Student: What surface of the target does this nanobody cover?

Tutor: Mostly a face of beta strands and the adjoining loops on a Double Cache domain-containing protein from unclassified Desulfobulbaceae. Computation supplies every structure here, along with every verdict on whether a mutation helps, hurts or spares binding; nothing is measured.

Student: I have both sequences, numbered sequentially along each chain.

Target: MAGEWQRTDGGYLIKVNNVQRDGKATVKYFNPRPIHVAQATISRQEGLIKLFLKLQDKGYEGSTYTLYYYAEKDAMAGFYYQAAMDRTYQVIFIRKDKTD

Starting nanobody: QVQLVESGGGLVQAGGSLRLSCAASGYIPSIAILGWFRQAPGKEREGVAAMAVLFDATLYADSVKGRFTISRDKGKNTVYLQMDSLKPEDTATYYCAALVPAGGPTVKFQWGQGTQVTVSS

A model of the two together, with the target as the first chain:
């Protein structure tokens, strides 16, 4: 699950590094400017690999991603919860070009 | 709320095939992932196959790869599990499940009632 991931419907980017045995990871989020990440956890749920990401900063407090890894497509899919509007969106992230 | 109805289960001899169907109704646009799970008596429920509905991505448990195929009917909110080369070890109650929003940042699996698959030797 480590790598750089771009949301298919915009310039939103997730960078995942330092995945630890307990599921903690170093995760950065950009829209397109950096947004601080309050919490990032990689875990298993019902056999699926899940990334949970909670954002912070003004306008993002309480906003989250809940994403599941699909190895066949090398993609993440799931939900973005926009706390400011109390809305949930279905989102897809694809791995940004790894040849860079 | 999303409602899930499974069908297609039954009794089959080892080496045989079955096709399970899962029809989803209710608040359909909220479904991101549809999947099949199974539970045999005395065992924990395990994932079998899942699909990210928006881009047709699939996942399979290692124990069923090459034998089971998940697919969907794009004109309906229906997902199928084609089960070929069935083994007695595949005997279980099979559940359809949908990953949906459950309020605020929370997501959860919504579960169907289950359909029995029995594979005799």
């Amino acid at each position: 699950m480590a790598g750089e991931w771009q949301r298919t419907d915009g310039g939103y980017l997730i960078k995942v590094n330092n995945v630890q045995r307990d599921g903690k990871a170093t995760v950065k989020y950009f829209n397109p400017r950096p947004i601080h990440v309050a919490q990032a956890t990689i875990s298993r749920q019902e056999g699926l690999i899940k990334l949970f990401l909670k954002l912070q900063d003004k306008g993002y407090e309480g906003s989250t991603y809940t994403l599941y890894y699909y190895a066949e497509k090398d993609a993440m899919a799931g939900f973005y919860y926009q706390a400011a509007m109390d809305r949930t969106y279905q989102v897809i992230f694809i791995r940004k070009d790894k040849t860079d | 709320q999303v409602q899930l109805v499974e069908s297609g289960g039954g009794l089959v001899q080892a080496g045989g095939s079955l096709r399970l169907s899962c029809a989803a109704s209710g608040y359909i646009p909220s479904i991101a992932i549809l999947g099949w799970f199974r539970q045999a008596p005395g065992k924990e429920r395990e994932g079998v196959a899942a699909m990210a509905v928006l881009f047709d991505a699939t996942l399979y448990a290692d124990s069923v790869k090459g034998r089971f195929t998940i697919s969907r009917d794009k004109g309906k909110n229906t997902v199928y599990l084609q089960m070929d080369s069935l083994k007695p070890e595949d005997t279980a109650t099979y559940y359809c499940a949908a990953l949906v929003p459950a309020g605020g940042p929370t997501v959860k699996f919504q579960w169907g009632q289950g359909t029995q698959v029995t594979v005799s030797s």

The starting design is our first incumbent, the best so far, on which each new design is built and judged. What does Ala52→Lys/Val107→Tyr do?

Tutor: It underperforms in silico. In the incumbent, CDR2's Ala52 rests on target Tyr70, and CDR3's Val107 on target Thr66 and Phe79. The mutant has no reliable pose. Either larger side chain might crowd the strands, but their effects cannot be separated.

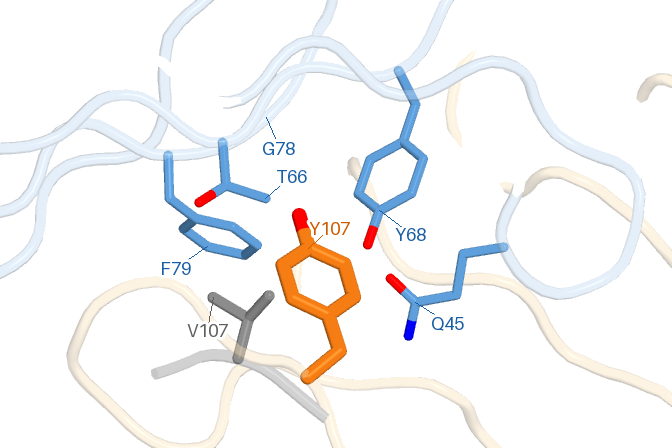
Val107→Tyr near target Thr66, Tyr68 and Phe79, with the old side chain gray, the new one orange and target residues blue. Only one of the repeated predictions is pictured each time, with dashes for its possible hydrogen bonds; the text follows the consensus of the predictions, so the two can differ.

Student: And Phe109→Trp, in CDR3?

Tutor: This design holds level in silico. Phe109 lies against target Gln45 and Glu46, whereas tryptophan reaches Leu48 and Tyr68. Meanwhile, binder Arg45 loses its salt bridge to target Glu46. Gains and losses may cancel, and the incumbent stays.

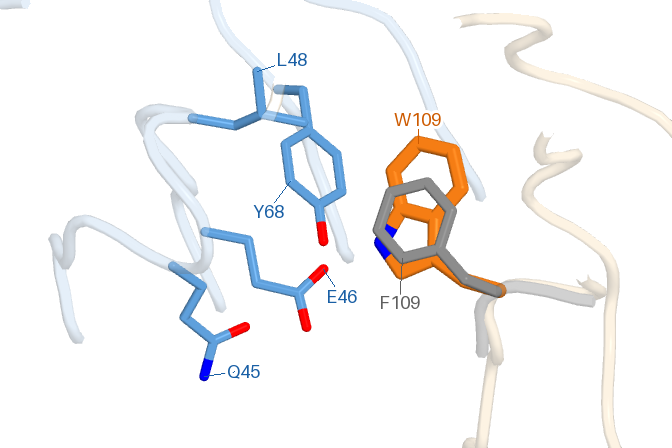
Phe109→Trp with target Gln45, Glu46, Leu48 and Tyr68.

Student: What about Asp56→Trp, in CDR2?

Tutor: Performance in silico is about the same, so it is not kept. Both side chains only graze target Lys73, which suggests that even a large ring finds little to hold here.

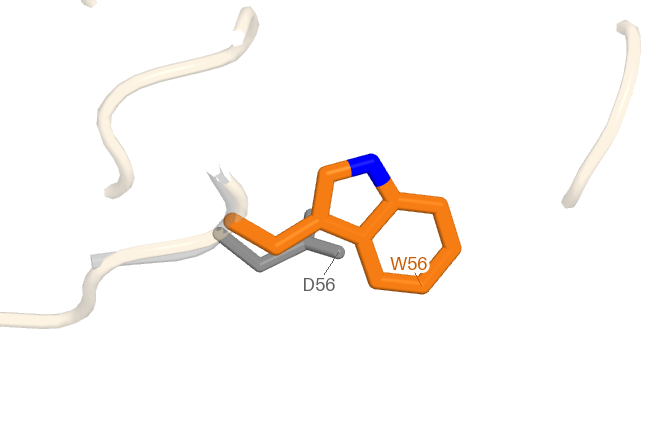
Asp56→Trp, with no target residue close enough to draw.

Student: How does Leu99→Gln fare?

Tutor: It underperforms in silico. This CDR3 leucine sits against target Tyr68 and Phe79, and with glutamine the binder has no dependable placement. A polar amide is probably a poor substitute for hydrocarbon beside those aromatic rings.

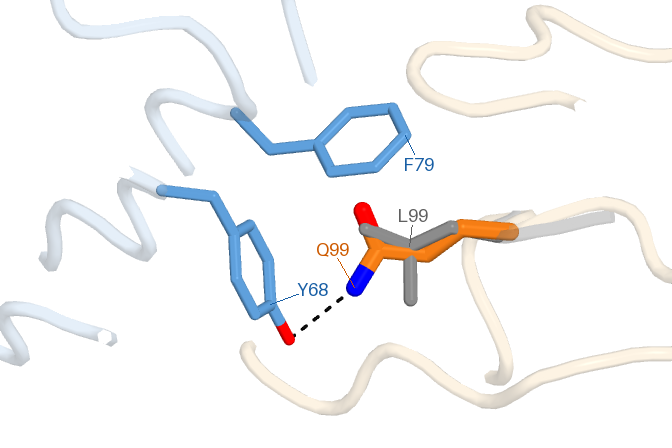
Leu99→Gln with target Tyr68 and Phe79.

Student: Next is Ala57→Thr, in CDR2.

Tutor: That outperforms the incumbent in silico by a wide margin and replaces it. Alanine touches target Tyr70 and Lys73; threonine keeps only Lys73. Elsewhere, binder Ile33 moves from target Tyr68 to Leu48, Val107 gains Tyr68, and Leu99 leaves Phe79. The branched side chain may seat the loop differently, but these contacts do not explain so large a gain.

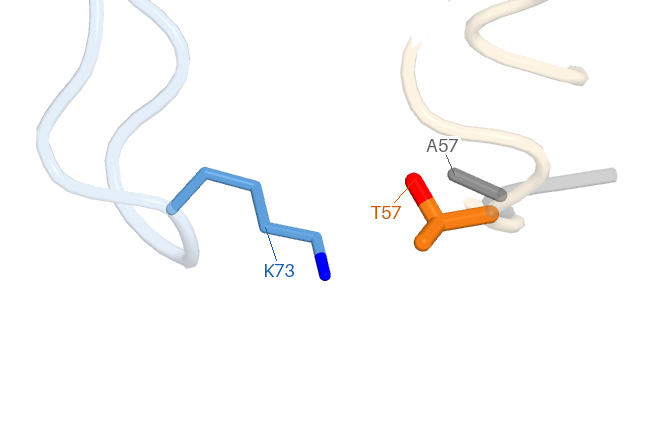
Ala57→Thr beside target Lys73, with the old binder laid onto the new pose.

Student: With Thr57 in place, what does Ile28→Thr do in CDR1?

Tutor: The design underperforms in silico. Neither residue has a lasting contact with the target, so the interface offers no explanation. An effect on the loop's own shape is possible.

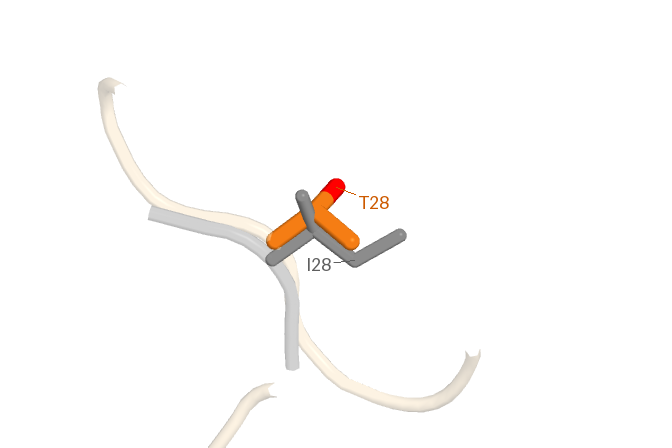
Ile28→Thr, with no target residue near enough to show.

Student: And Ala52→Ile/Phe109→Trp?

Tutor: Together they outperform in silico, giving a new incumbent. The pose shifts, and position 52 trades target Tyr70 for Ala77, Gln90 and Ile92, a largely nonpolar patch that should suit isoleucine. Trp109 keeps target Glu46 and Leu48 and exchanges Gln45 for Tyr68. Binder Ile31 loses its backbone hydrogen bond to target Gln90. Trp109 alone was neutral, but that was before Thr57, so neither mutation can take sole credit.

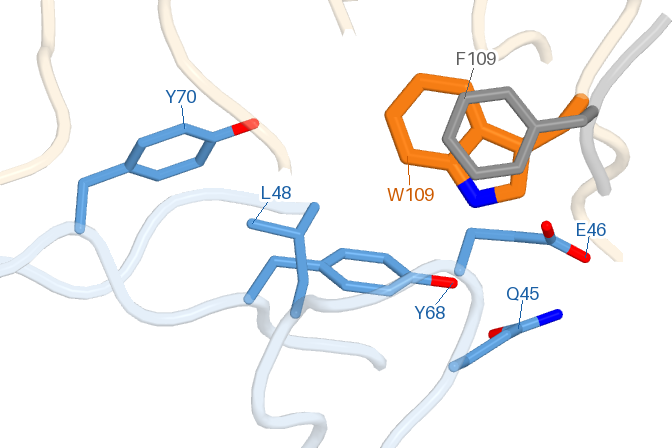
Phe109→Trp among target Gln45, Glu46, Leu48, Tyr68 and Tyr70.

Student: What happens with Gly104→Leu/Val107→Ile, both in CDR3?

Tutor: They underperform severely in silico. Gly104 skims target Tyr81, Asp86 and Thr88, while Val107 rests on Thr66 and Phe79. After the change, no trustworthy pose emerges. Added bulk or the loss of glycine's flexibility could be responsible, and either position could be at fault.

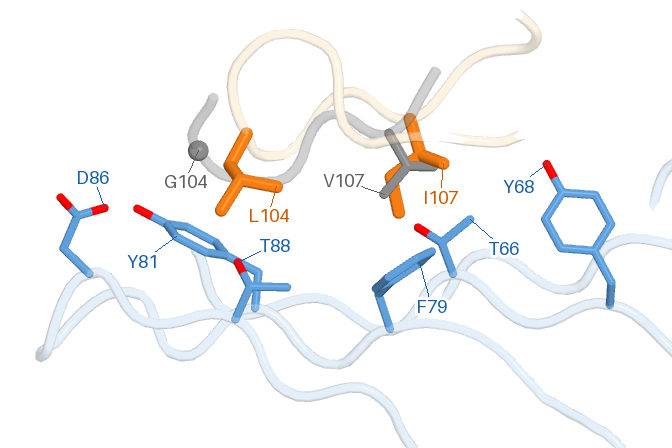
Gly104→Leu/Val107→Ile with target Thr66, Tyr68, Phe79, Tyr81, Asp86 and Thr88.

Student: How about Phe55→Asn, in CDR2?

Tutor: It outperforms in silico and becomes the incumbent. Phenylalanine contacts target Gln90 and Ile92, and asparagine keeps only Ile92. In CDR1, however, Ile31 regains its backbone hydrogen bond to Gln90, and Ala32 settles on target Gly78 and Phe79 as Ile31 and Ile33 leave that ring. A salt bridge from binder Glu44 to target Arg44 also goes. The smaller residue may let the neighboring loop sit more comfortably.

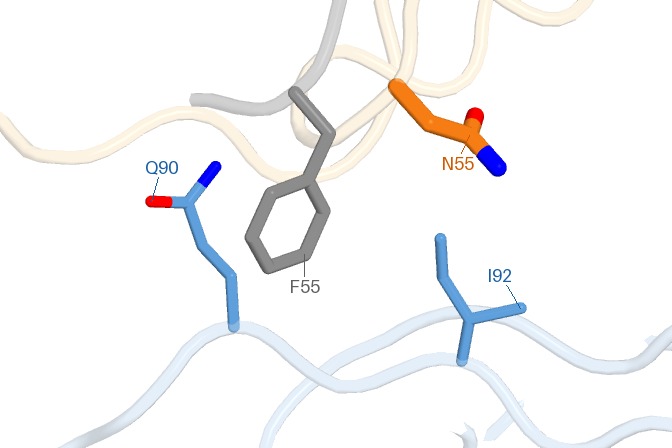
Phe55→Asn with target Gln90 and Ile92.

Student: Then Ile33→Pro/Leu59→His?

Tutor: In silico, this pair underperforms by a long way. CDR1's Ile33 contacts target Tyr70 and Ala77, and CDR2's Leu59 contacts Tyr70 and Lys73. The mutant cannot be placed with confidence. Proline may distort the backbone, and histidine may weaken the nonpolar cover over Tyr70; their shares are unknown.

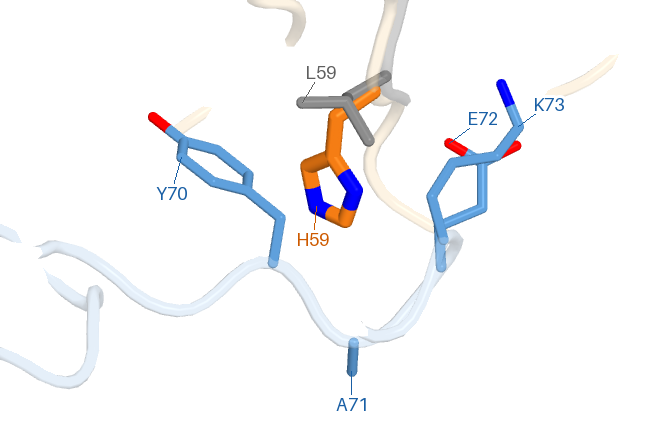
Leu59→His near target Tyr70, Glu72 and Lys73, with the variant laid onto the earlier design's pose.

Student: What does Leu99→Phe give?

Tutor: A design that underperforms in silico. The ring keeps leucine's partners, target Tyr68 and Phe79, and adds Leu48. But the pose shifts, costing binder Ile31 its hydrogen bond to Gln90 and Ala32 its contacts with Gly78 and Phe79. Taken with the glutamine result, this suggests that position 99 needs the right size as well as nonpolar character.

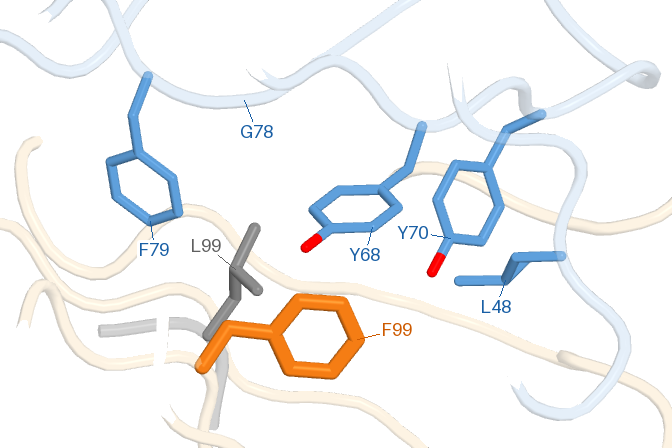
Leu99→Phe among target Leu48, Tyr68, Tyr70 and Phe79.

Student: And Ala50→Arg, at the start of CDR2?

Tutor: It underperforms heavily in silico. Alanine sits against target Tyr70, whereas arginine stretches to Leu48 and hydrogen-bonds to the backbone of Glu46. Binder Phe37 loses target Leu48, Ile33 loses Ala77, and Thr58 loses its backbone hydrogen bond to Lys73. Fitting in a long, charged side chain seems to cost more than its new bond returns.

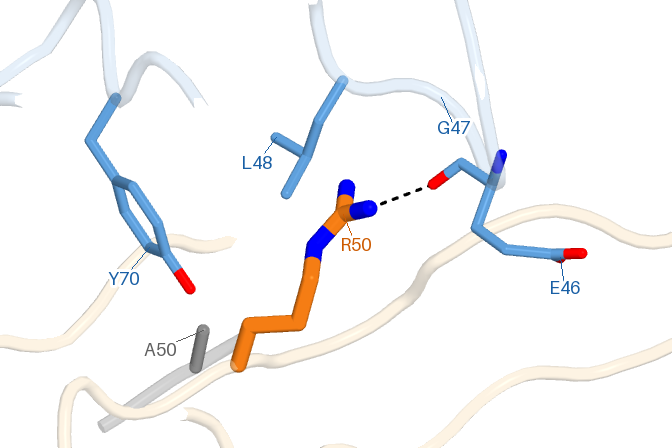
Ala50→Arg with target Glu46, Gly47, Leu48 and Tyr70.

Student: What about Asn55→Asp?

Tutor: Aspartate underperforms asparagine in silico. It still touches target Ile92 and now also contacts Tyr70, forming a hydrogen bond. Yet binder Ile33 comes away from Tyr70 and Ala77, and Phe37 from Leu48. Since asparagine also beats phenylalanine, a small, uncharged residue appears to suit this spot.

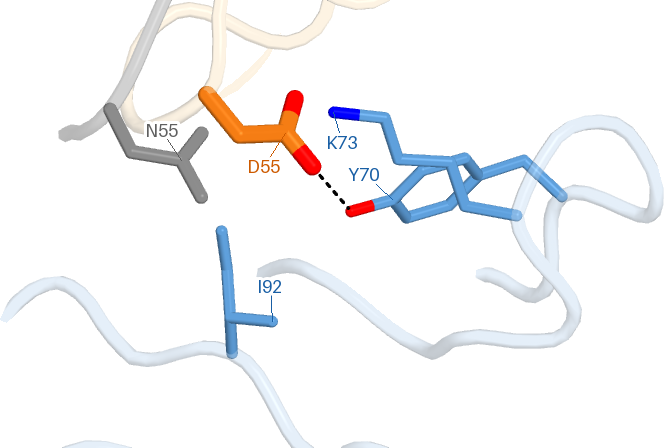
Asn55→Asp with target Tyr70, Lys73 and Ile92.

Student: How does Ser30→Thr compare, in CDR1?

Tutor: It roughly ties in silico, leaving the incumbent in place. Serine just brushes target Phe79 and Gln90, while threonine makes fuller contact with Gln90. That addition apparently counts for little.

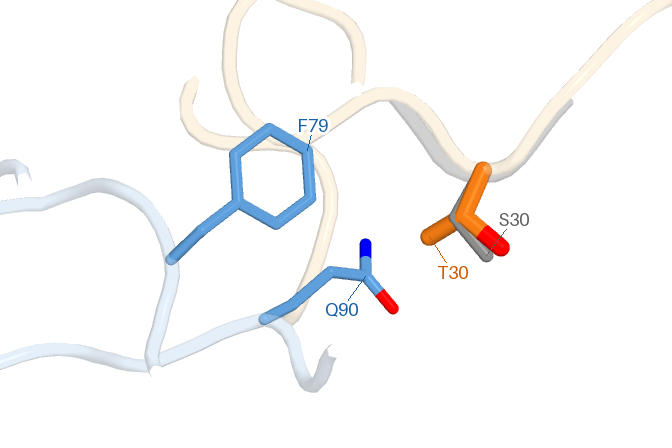
Ser30→Thr beside target Phe79 and Gln90.

Student: And Gly104→Asp?

Tutor: This mutation underperforms in silico. Where glycine passes lightly over target Tyr81, Asp86 and Thr88, aspartate leans on Tyr81 and hydrogen-bonds to it. It also brings a negative charge close to Asp86. Repulsion may outweigh the bond, though losing glycine could matter in itself, as the earlier design containing Leu104 also suffered.

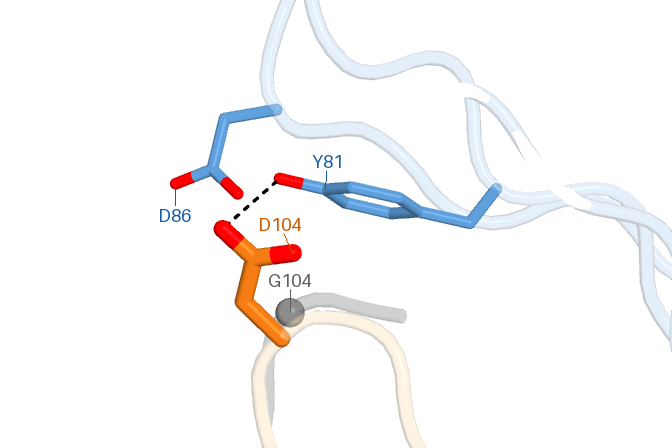
Gly104→Asp with target Tyr81 and Asp86.

Student: What comes of Ile33→Tyr?

Tutor: It underperforms the incumbent in silico. Tyrosine keeps target Tyr70 but gives up Ala77. Binder Ala50 also loses Tyr70, Phe37 loses Leu48, and Thr58 loses its backbone bond to Lys73. New contacts form in CDR2, but the ring probably fits this space less well than isoleucine.

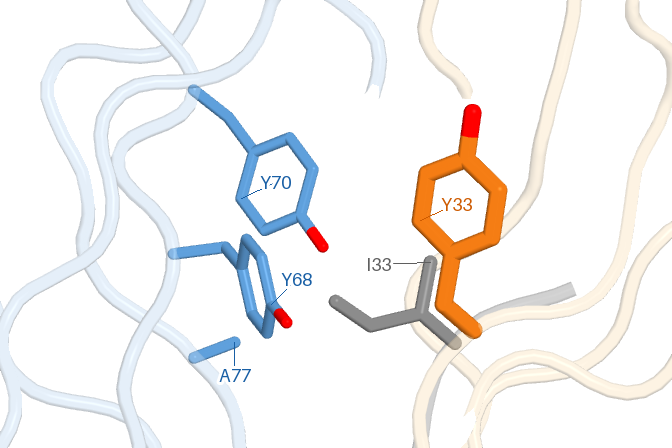
Ile33→Tyr with target Tyr68, Tyr70 and Ala77.

Student: And Val100→Ile, in CDR3?

Tutor: There is no clear change in silico, and valine stays. Either residue makes only glancing contact with target Phe79, so the extra carbon seems to have little to do.

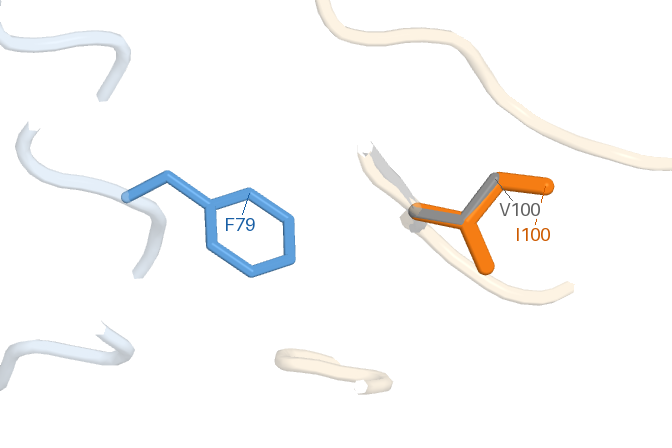
Val100→Ile near target Phe79.

Student: Which design comes out best overall?

Tutor: The one carrying Ala52→Ile/Phe55→Asn/Ala57→Thr/Phe109→Trp. It far outperforms the start in silico, and its interface is predicted with confidence, though real binding remains unknown.

Final nanobody: QVQLVESGGGLVQAGGSLRLSCAASGYIPSIAILGWFRQAPGKEREGVAAMIVLNDTTLYADSVKGRFTISRDKGKNTVYLQMDSLKPEDTATYYCAALVPAGGPTVKWQWGQGTQVTVSS

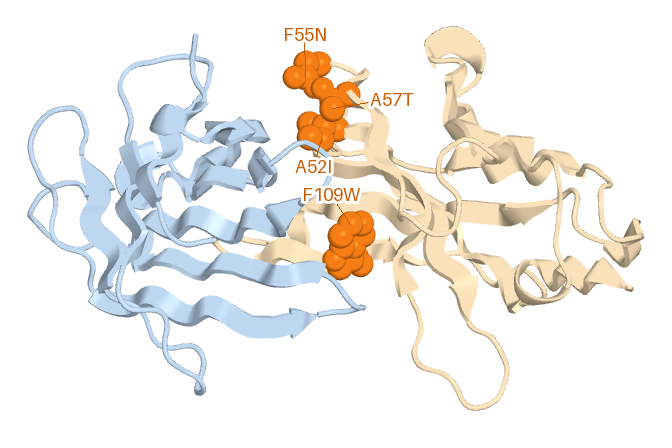
The final complex, with the target pale blue, the binder pale orange and side chains that differ from the start as orange spheres.

Student: So what does this target want from a binder?

Tutor: The predictions favor closely fitted, mostly nonpolar side chains over its strands. Binder Leu99 and Val107 cover target Phe79 and its neighbors, helped by Pro101 and Pro105. Ile33, Ala50 and Leu59 surround target Tyr70. Ile52 meets target Ala77 and Ile92, and Trp109 meets Leu48 and Tyr68, a combination favored as a pair. In CDR2, the predictions also prefer threonine at 57 and small, neutral asparagine at 55.

Polar links complete the modelled interface: backbone hydrogen bonds join binder Ile31, Thr58 and Tyr60 to target Gln90, Lys73 and Glu72 respectively, and salt bridges join binder Arg45 to target Glu46 and binder Lys65 to target Glu72.

The predictions argue against aromatic bulk at binder positions 33 and 99, glutamine at 99, arginine at 50, aspartate at 55 or 104, and threonine at 28. The mutations tried at 30, 56 and 100 make little difference. A new contact is favored only when the surrounding fit holds up, so each mutation needs judging by its effect on the whole interface.